Target: ribbon-helix-helix protein, CopG family, from Euryarchaeota archaeon.

Target sequence: MQQGRMSGKGSVTRSVRIEKDADERLRNLASQGDTSVNTLVNRALRKFVEWDAYGEKFGFITLPSVILVKLMECLTDEEAKQLGAWAGKNLVKEYITFWFKELTVETLLEGFPKLFAKYGRAFAYEELVEDDRRVIILKHSGGSRWSTFYEEALRTAFRDHLQREIRIDKSENQVVVRLRLYGERIK

Starting minibinder sequence: SELEEKKEQLEEDEEDFREQERDVDRVIQKILRIKEKLKELGGSDSPRARRLRRELERLEKQKERMEAKAEEMQEDVFAQRREIRRMEKRLAAQ

Here is the predicted structure of the unmutated complex.
């Protein structure tokens, strides 16, 4: 059997009783998506422990993305900016501290934008390394008001909770964050 | 290869830099907590407020030293990335 500590990441086998109709639906979804029931179950469990359990605490709800796009279009650019500042100031610290037990650049970026890309489907997340900076690209379909919201939420979160200024460039459907962590440099 | 050795060194130095960043952020959280407590005291000059102000001053100096170290580590990491990029360009031109 095992002799001491397990050396790394792995999997465990755990037996669960699944309702008959749920199992049937899982098999149908796996077949339709050319994947396995095991894959679907693991994906669902990972989402639950990384996102859903915390989302219940935070009051996250599910809405069609087109509704959220239309709602943001009702705001002026300045109103979207003010809403972003409010979210960065008032929500980020509570969410990140509950998710990760501490607030650092690393945990802030993990909670937002990475988890919101992975499970919230707010945008696609890409990261590049260029010579003297870390470049984060958020691509979305929400329009310029959402870009203004994300820009100001990030800027305010870093400034208010980490005492850092960051450089952000945005366009209608993209937000680019450039980090040199101390004394943010232009370019 | 020499390129692979440089990449391994970069990975180690990046992890050291990230740890230093986390330590700076932890000190920042202590600072912000003290500032909030002083705000709740409304500018009083009680013995507790004075102790908090002295602790704040100590932590701010600590933060400055740690930030200077983090900046040096960051520049070293970026310099290593530039060197690796130059090596990769030379190999691709061959």
């Amino acid at each position: 059997m095992q002799q001491g500590r397990m050396s790394g990441k792995g999997s465990v086998t755990r037996s669960v009783r699944i309702e008959k109709d749920a199992d049937e639906r899982l098999r149908n979804l796996a077949s339709q998506g050319d994947t396995s029931v095991n894959t679907l179950v693991n994906r669902a469990l990972r989402k639950f422990v990384e996102w859903d359990a915390y989302g219940e605490k935070f009051g996250f709800i599910t809405l069609p993305s087109v509704i959220l796009v239309k709602l943001m279009e009702c705001l002026t650019d300045e109103e979207a900016k003010q809403l972003g500042a409010w979210a960065g100031k008032n929500l980020v610290k509570e969410y990140i501290t509950f998710w990760f037990k501490e607030l650092t650049v690393e945990t802030l970026l993990e909670g937002f934008p990475k988890l919101f890309a992975k499970y919230g489907r707010a945008f696609a997340y890409e990261e590049l390394v260029e010579d003297d900076r870390r470049v984060i690209i958020l691509k979305h379909s929400g329009g310029s008001r959402w870009s203004t919201f994300y820009e100001e939420a990030l800027r305010t979160a870093f400034r208010d909770h980490l005492q850092r200024e960051i450089r952000i460039d945005k366009s209608e459907n993209q937000v680019v964050v450039r980090l040199r962590l101390y004394g943010e440099r232009i370019k | 290869s020499e390129l692979e050795e440089k990449k391994e060194q970069l990975e180690e130095d990046e992890e050291d830099f990230r740890e230093q960043e986390r330590d700076v952020d932890r000190v920042i959280q202590k600072i912000l907590r003290i500032k909030e407590k002083l705000k709740e005291l409304g500018g009083s000059d009680s013995p507790r407020a004075r102790r908090l102000r002295r602790e704040l001053e100590r932590l701010e100096k600590q933060k400055e030293r740690m930030e200077a170290k983090a900046e040096e580590m960051q520049e070293d990491v970026f310099a290593q990335r530039r060197e690796i990029r130059r090596m990769e360009k030379r190999l691709a031109a061959q």

All structures and outcomes described here were predicted by computation, and none was measured in an experiment.

## Mutant 1: positions 75 and 85

The binder swaps p.Glu75Trp and p.Arg85Lys greatly weakened predicted binding relative to the starting design. On the binder's second helix, Glu75 had grazed target Arg180, and Arg85 had formed a salt bridge with target Asp131. The mutant could not be placed reliably. A bulky ring may have suited Arg180 less than an acid did, but neither swap was tested alone.

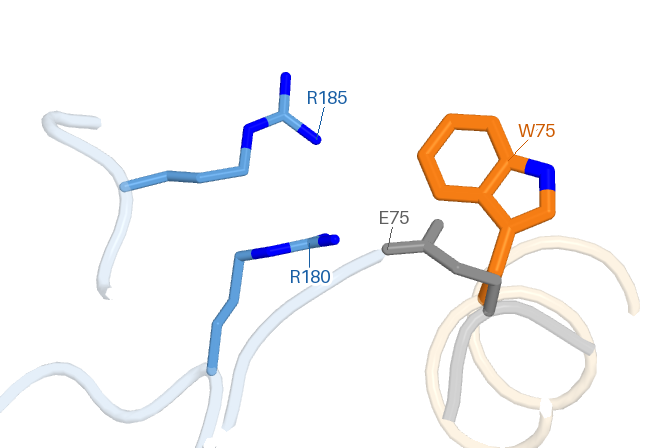
The swap p.Glu75Trp, overlaid on the earlier pose, with the old side chain gray, the new one orange and target Arg180 and Arg185 blue. Throughout, dashed lines are the polar contacts of just the one model drawn; the text counts only contacts that most of the models share.

## Mutant 2: positions 17 and 81

With p.Phe17Trp and p.Arg81Asn, the complex was predicted to form about as readily, and the starting design was retained. On the binder's first helix, Phe17 had rested against target Leu181, and the larger tryptophan reached Tyr182 as well. Binder Asn81 gave up the arginine's contact with target Val129, while binder Glu21 and Glu71 gained salt bridges to target Arg185. Gains and losses may have cancelled.

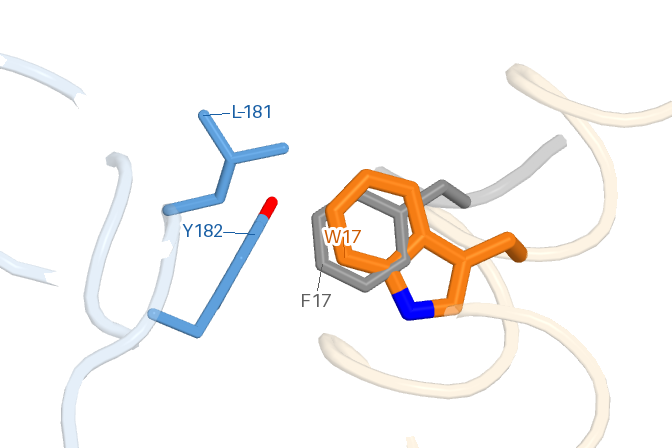
The swap p.Phe17Trp with target Leu181 and Tyr182.

## Mutant 3: positions 24, 25, 74 and 85

Predicted binding with p.Val24Asp, p.Asp25Leu, p.Gln74Leu and p.Arg85Lys roughly held, and the swaps were not kept. Binder Val24 had leaned on target Tyr182, while binder Asp25 had paired with target Arg164 and hydrogen-bonded to the backbone of Val105. The mutant docked differently: its Asp24 paired with target Arg178, its Leu25 met target Ile137 and Val176, and its Leu74 met target Arg167. The tie therefore said little about what the original site tolerated.

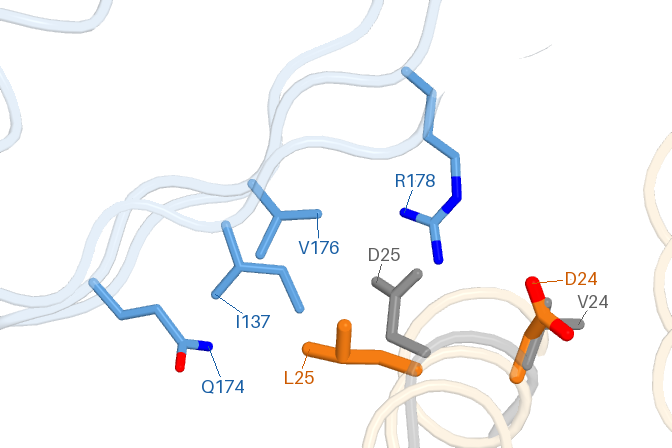
The swaps p.Asp25Leu and p.Val24Asp with target Ile137, Val176 and Arg178, the old binder overlaid on the new pose.

## Mutant 4: positions 21, 25, 67 and 81

Together, p.Glu21Gln, p.Asp25Asn, p.Glu67Thr and p.Arg81Pro sharply weakened modelled binding. The original binder residues had touched target Leu181, Arg164, Tyr182 and Val129, respectively, and no dependable complex emerged without them. Asparagine lacks the charge for the Arg164 salt bridge, and proline disrupts a helix's backbone hydrogen bonds, so either could have contributed.

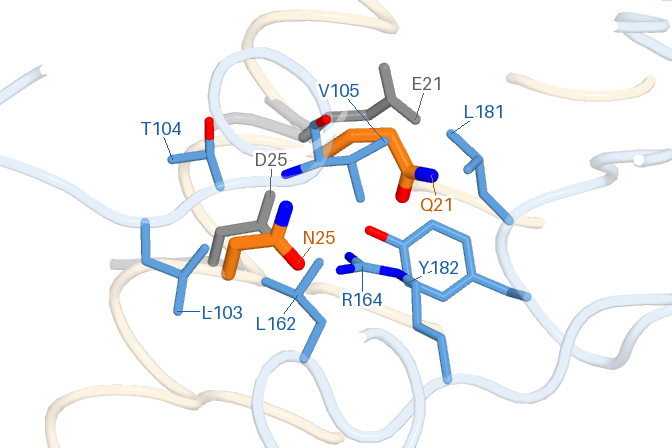
The swaps p.Asp25Asn and p.Glu21Gln, overlaid on the earlier pose, with target Val105, Arg164 and Leu181.

## Mutant 5: positions 28, 69, 75 and 81

After p.Ile28Phe, p.Lys69Asn, p.Glu75Pro and p.Arg81Met, the complex was predicted to form far less readily. Binder Ile28 had nestled against target Leu162 and Gln163, whereas binder Lys69 had no lasting partner. The mutant's placement was uncertain. Crowding by phenylalanine and a proline kink in the second helix were both plausible causes.

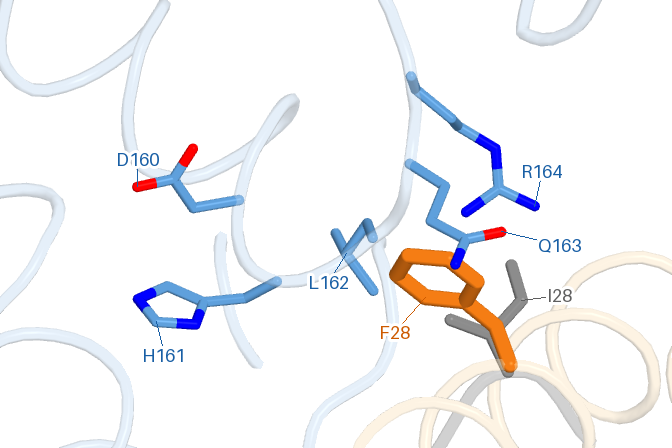
The swap p.Ile28Phe, overlaid on the earlier pose, with target His161, Leu162 and Gln163.

## Mutant 6: positions 25 and 81

Computed binding with p.Asp25Ala and p.Arg81Gln worsened greatly, leaving no trustworthy pose. Alanine could reproduce neither binder Asp25's salt bridge to target Arg164 nor its hydrogen bond to Val105. Because mutant 2 had lost binder Arg81 at little overall cost, the missing aspartate was the likelier cause.

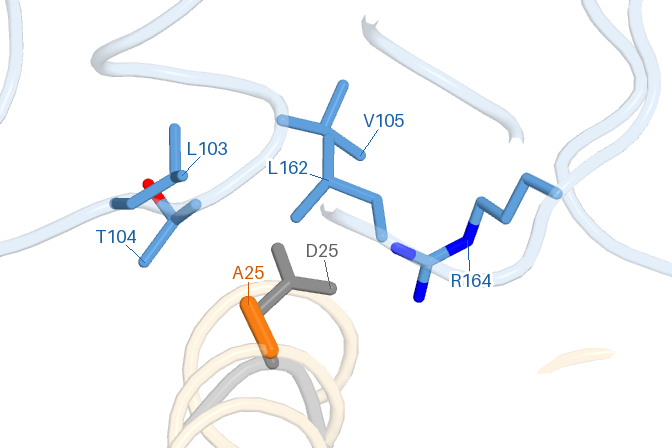
The swap p.Asp25Ala, overlaid on the earlier pose, with target Thr104, Val105 and Arg164.

## Mutant 7: positions 25 and 85

The pair p.Asp25Leu and p.Arg85Lys severely weakened predicted binding, so the starting design remained the best design so far. The replaced binder residues had formed salt bridges with target Arg164 and Asp131, and the mutant found no convincing fit. Both swaps had appeared in mutant 3, where the added changes at binder positions 24 and 74 apparently compensated by allowing another pose.

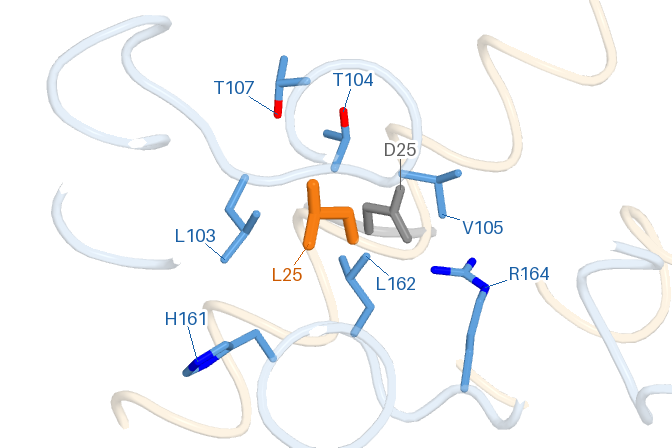
The swap p.Asp25Leu, overlaid on the earlier pose, with target Val105, Leu162 and Arg164.

## Mutant 8: positions 68, 74, 75 and 81

With p.Ala68Glu, p.Gln74Glu, p.Glu75Asp and p.Arg81Tyr, the complex was predicted to form far more readily, and this became the best design so far. Binder Gln74 and Glu75 had only skimmed the target. Now Glu74 and Asp75 both formed salt bridges with target Arg180, and Glu74 also hydrogen-bonded to the backbone of target Leu181, Tyr182 and Gly183. Binder Tyr81 kept the contact with target Val129, and binder Glu68 scarcely reached target Arg185.

A carboxylate can accept hydrogen bonds from a loop's exposed backbone amides while pairing with a nearby arginine. That made Glu74 the most persuasive explanation, although its effect was not isolated.

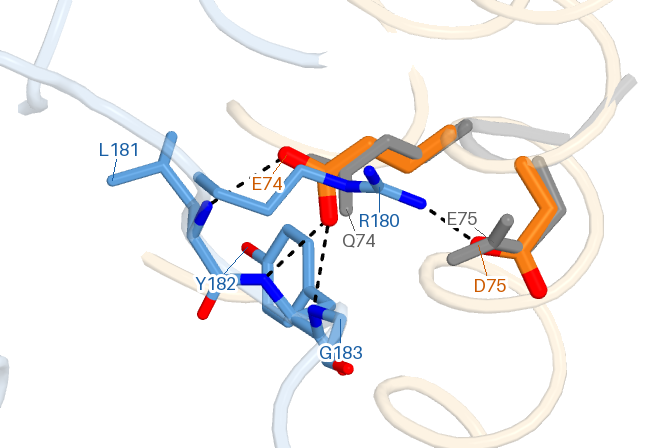
The swaps p.Gln74Glu and p.Glu75Asp with target Arg180, Leu181, Tyr182 and Gly183.

## Mutant 9: positions 21, 67, 70 and 71

Modelled binding with p.Glu21Asp, p.Glu67Lys, p.Ala70Ser and p.Glu71Tyr fell far below that of mutant 8. Binder Glu21 had lain against target Val105 and Leu181. Binder Glu67, Ala70 and Glu71 had gathered around target Tyr182, with both acids bridging to Arg185. No reliable pose remained, perhaps because added polarity and bulk disturbed the fit around Tyr182.

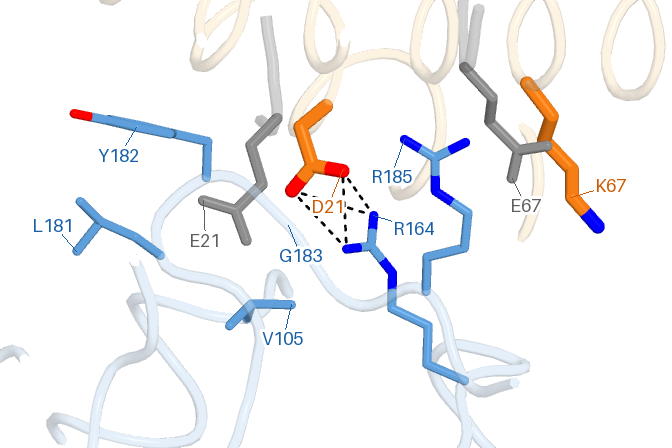
The swaps p.Glu21Asp and p.Glu67Lys with target Val105, Leu181, Tyr182 and Arg185.

## Mutant 10: positions 17, 67, 68 and 81

The swaps p.Phe17Trp, p.Glu67Val, p.Glu68Leu and p.Tyr81Met greatly weakened expected binding. Binder Phe17 and Glu67 had touched target Tyr182, Glu67 had paired with target Arg185, and binder Tyr81 had met target Val129. The mutant could not be positioned with confidence. Replacing acids near Arg185 with hydrophobic residues may have hurt, but the contacts singled out no cause.

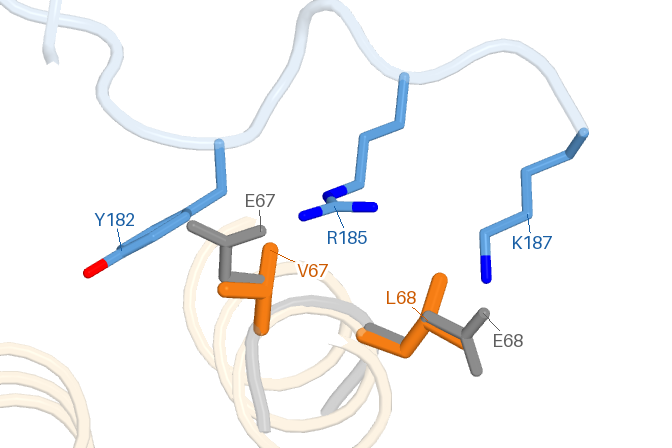
The swaps p.Glu67Val and p.Glu68Leu, overlaid on the earlier pose, with target Tyr182, Arg185 and Lys187.

## Mutant 11: positions 48, 63, 67 and 71

After p.Arg48Glu, p.Lys63Asp, p.Glu67Lys and p.Glu71Ala, the modelled complex formed about as readily, and mutant 8 remained the best design so far. Binder position 48 made no lasting contact either way, and position 63 lost its hydrogen bond to target Gln163. Binder Lys67 and Ala71 still touched target Tyr182 but lacked the salt bridges to Arg185. Those polar contacts thus appeared dispensable.

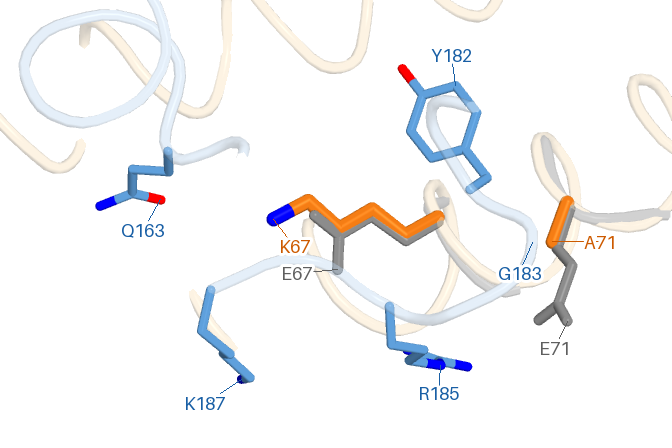
The swaps p.Glu71Ala and p.Glu67Lys with target Tyr182, Gly183 and Arg185.

## Mutant 12: positions 28, 68, 70 and 75

Predicted binding with p.Ile28Pro, p.Glu68Met, p.Ala70Leu and p.Asp75Met worsened sharply, and no clear pose emerged. Proline may have distorted the binder's first helix where Ile28 had met target Leu162 and Gln163. Leucine could have crowded target Tyr182 where alanine had fitted, and methionine could not replace binder Asp75's salt bridge to target Arg180.

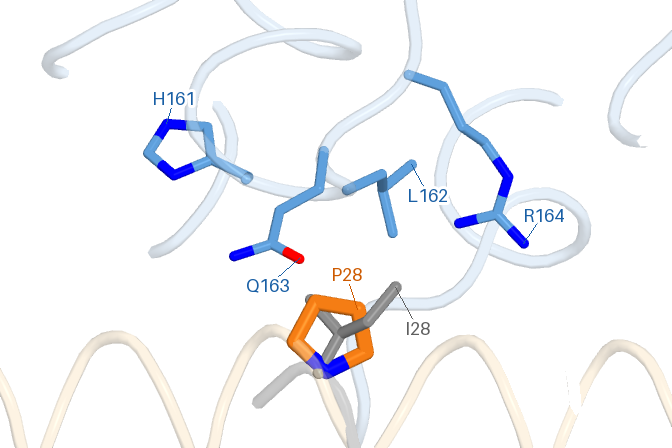
The swap p.Ile28Pro, overlaid on the earlier pose, with target Leu162 and Gln163.

## Mutant 13: positions 35 and 82

Combining p.Lys35Arg and p.Arg82Leu greatly weakened computed binding and left the placement unresolved. Binder Lys35 had only brushed target Gln163, as binder Arg82 had target Asp131 and Asp132. These faint contacts did not explain so large a loss, though a positive charge near that acidic loop may have mattered.

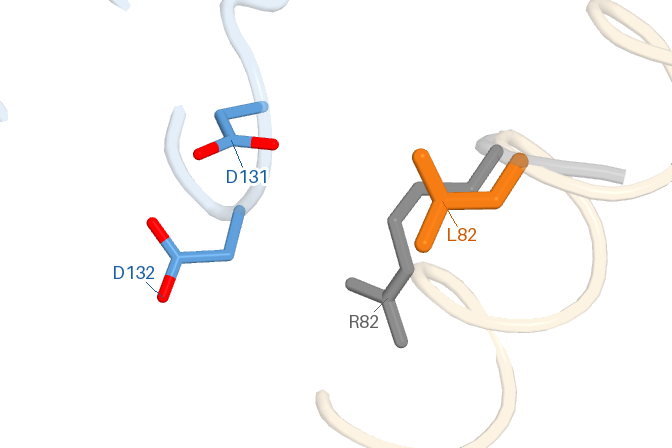
The swap p.Arg82Leu, overlaid on the earlier pose, with target Asp131 and Asp132.

## Mutant 14: positions 71 and 78

With p.Glu71Trp and p.Phe78Asn, the complex was expected to form far less readily, and no credible pose was found. Binder Phe78 had spread across target Val129, Asp132, Arg133 and Arg180, a surface that a small, polar asparagine would probably cover poorly. Tryptophan may also have been too large where binder Glu71 had met target Tyr182 and Gly183.

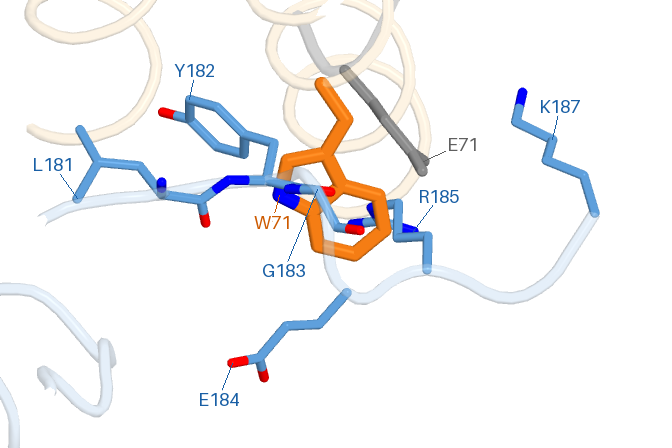
The swap p.Glu71Trp, overlaid on the earlier pose, with target Tyr182, Gly183 and Arg185.

## Mutant 15: positions 67, 74, 75 and 78

Modelled binding with p.Glu67Asp, p.Glu74Arg, p.Asp75Thr and p.Phe78Tyr worsened greatly. Binder Arg74 lost the glutamate's backbone hydrogen bonds and set a positive charge beside target Arg180, while binder Thr75 had no regular partner. Binder Tyr78 touched target Asp132 and Tyr182 but no longer Val129. The pose shifted, and binder Asp25 lost its salt bridge to target Arg164. Repulsion at Arg180 plausibly unsettled the contacts of both helices.

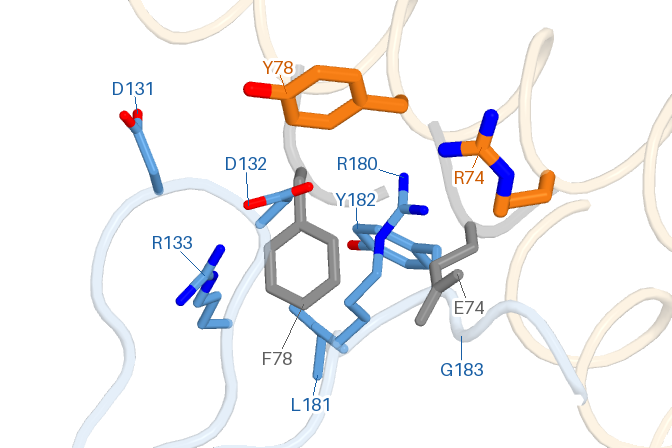
The swaps p.Glu74Arg and p.Phe78Tyr with target Asp132, Arg180 and Tyr182.

## Mutant 16: positions 21 and 67

The swaps p.Glu21Ser and p.Glu67Lys improved predicted binding over mutant 8 and were kept. Whereas binder Glu21 had touched target Val105 and Leu181, Ser21 sat against target Tyr182 and hydrogen-bonded to it. Binder Lys67 stayed on Tyr182 without the salt bridge to target Arg185. Elsewhere, binder Phe17 regained target Leu181 and binder Arg82 bonded to the backbone of target Asp131, although binder Glu74 lost its bond to target Gly183.

Lys67 had already appeared in mutants 9 and 11 without an overall gain. This pointed toward the serine's hydrogen bond, but the swaps may have acted jointly.

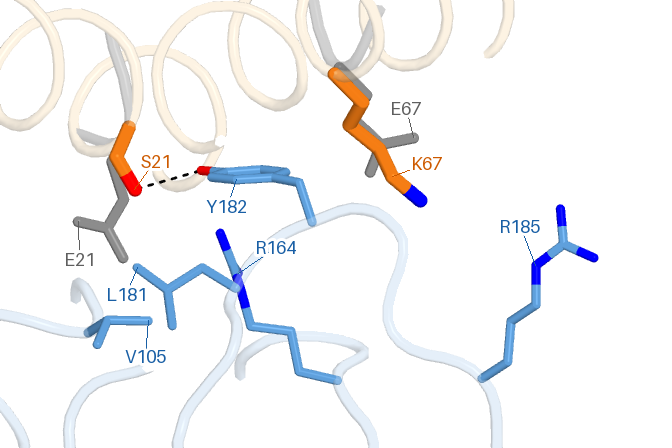
The swaps p.Glu21Ser and p.Glu67Lys with target Val105, Leu181, Tyr182 and Arg185.

## The resulting design

Mutant 16 was the best design overall, with a confidently modelled interface and far better predicted binding than the start. It carried p.Glu21Ser, p.Glu67Lys, p.Ala68Glu, p.Gln74Glu, p.Glu75Asp and p.Arg81Tyr.

Final sequence: SELEEKKEQLEEDEEDFREQSRDVDRVIQKILRIKEKLKELGGSDSPRARRLRRELERLEKQKERMKEKAEEMEDDVFAQYREIRRMEKRLAAQ

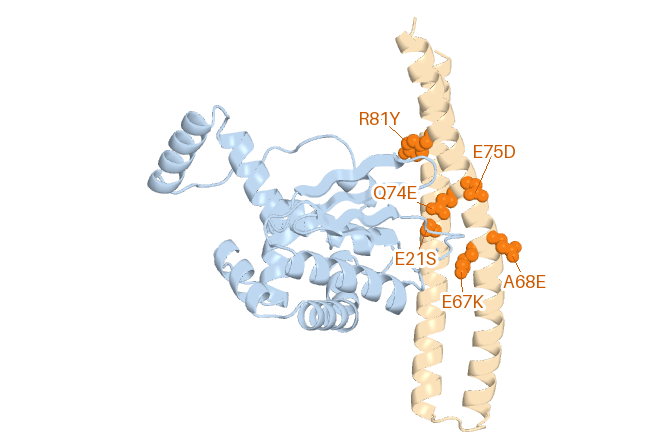
The whole final complex, with the target pale blue, the binder pale orange and side chains that differ from the start as orange spheres.

## What the predictions favored

The predictions favored an acidic anchor on each binder helix: Asp25 against target Arg164 and the Val105 backbone, and Glu74 with Asp75 against target Arg180 and the adjoining loop backbone. Target Tyr182 was best surrounded by hydrophobic binder residues at 17 and 24, a small hydrogen-bonding serine at 21 and a compact alanine at 70. Binder positions 67 and 71 also touched it but did not need to be acidic.

The best designs also kept binder Ile28 on target Leu162 and Gln163, aromatic Phe78 and Tyr81 on target Val129, and arginines at 82 and 85 near target Val129 and Asp131.

The predictions disfavored removing binder Asp25, placing a positive charge at 74, and losing the acid at 75 or the phenylalanine at 78. Bulky rings at 28 or 71 and prolines within either helix also fared poorly. Every mutant combined swaps, so these preferences for individual positions remained inferences.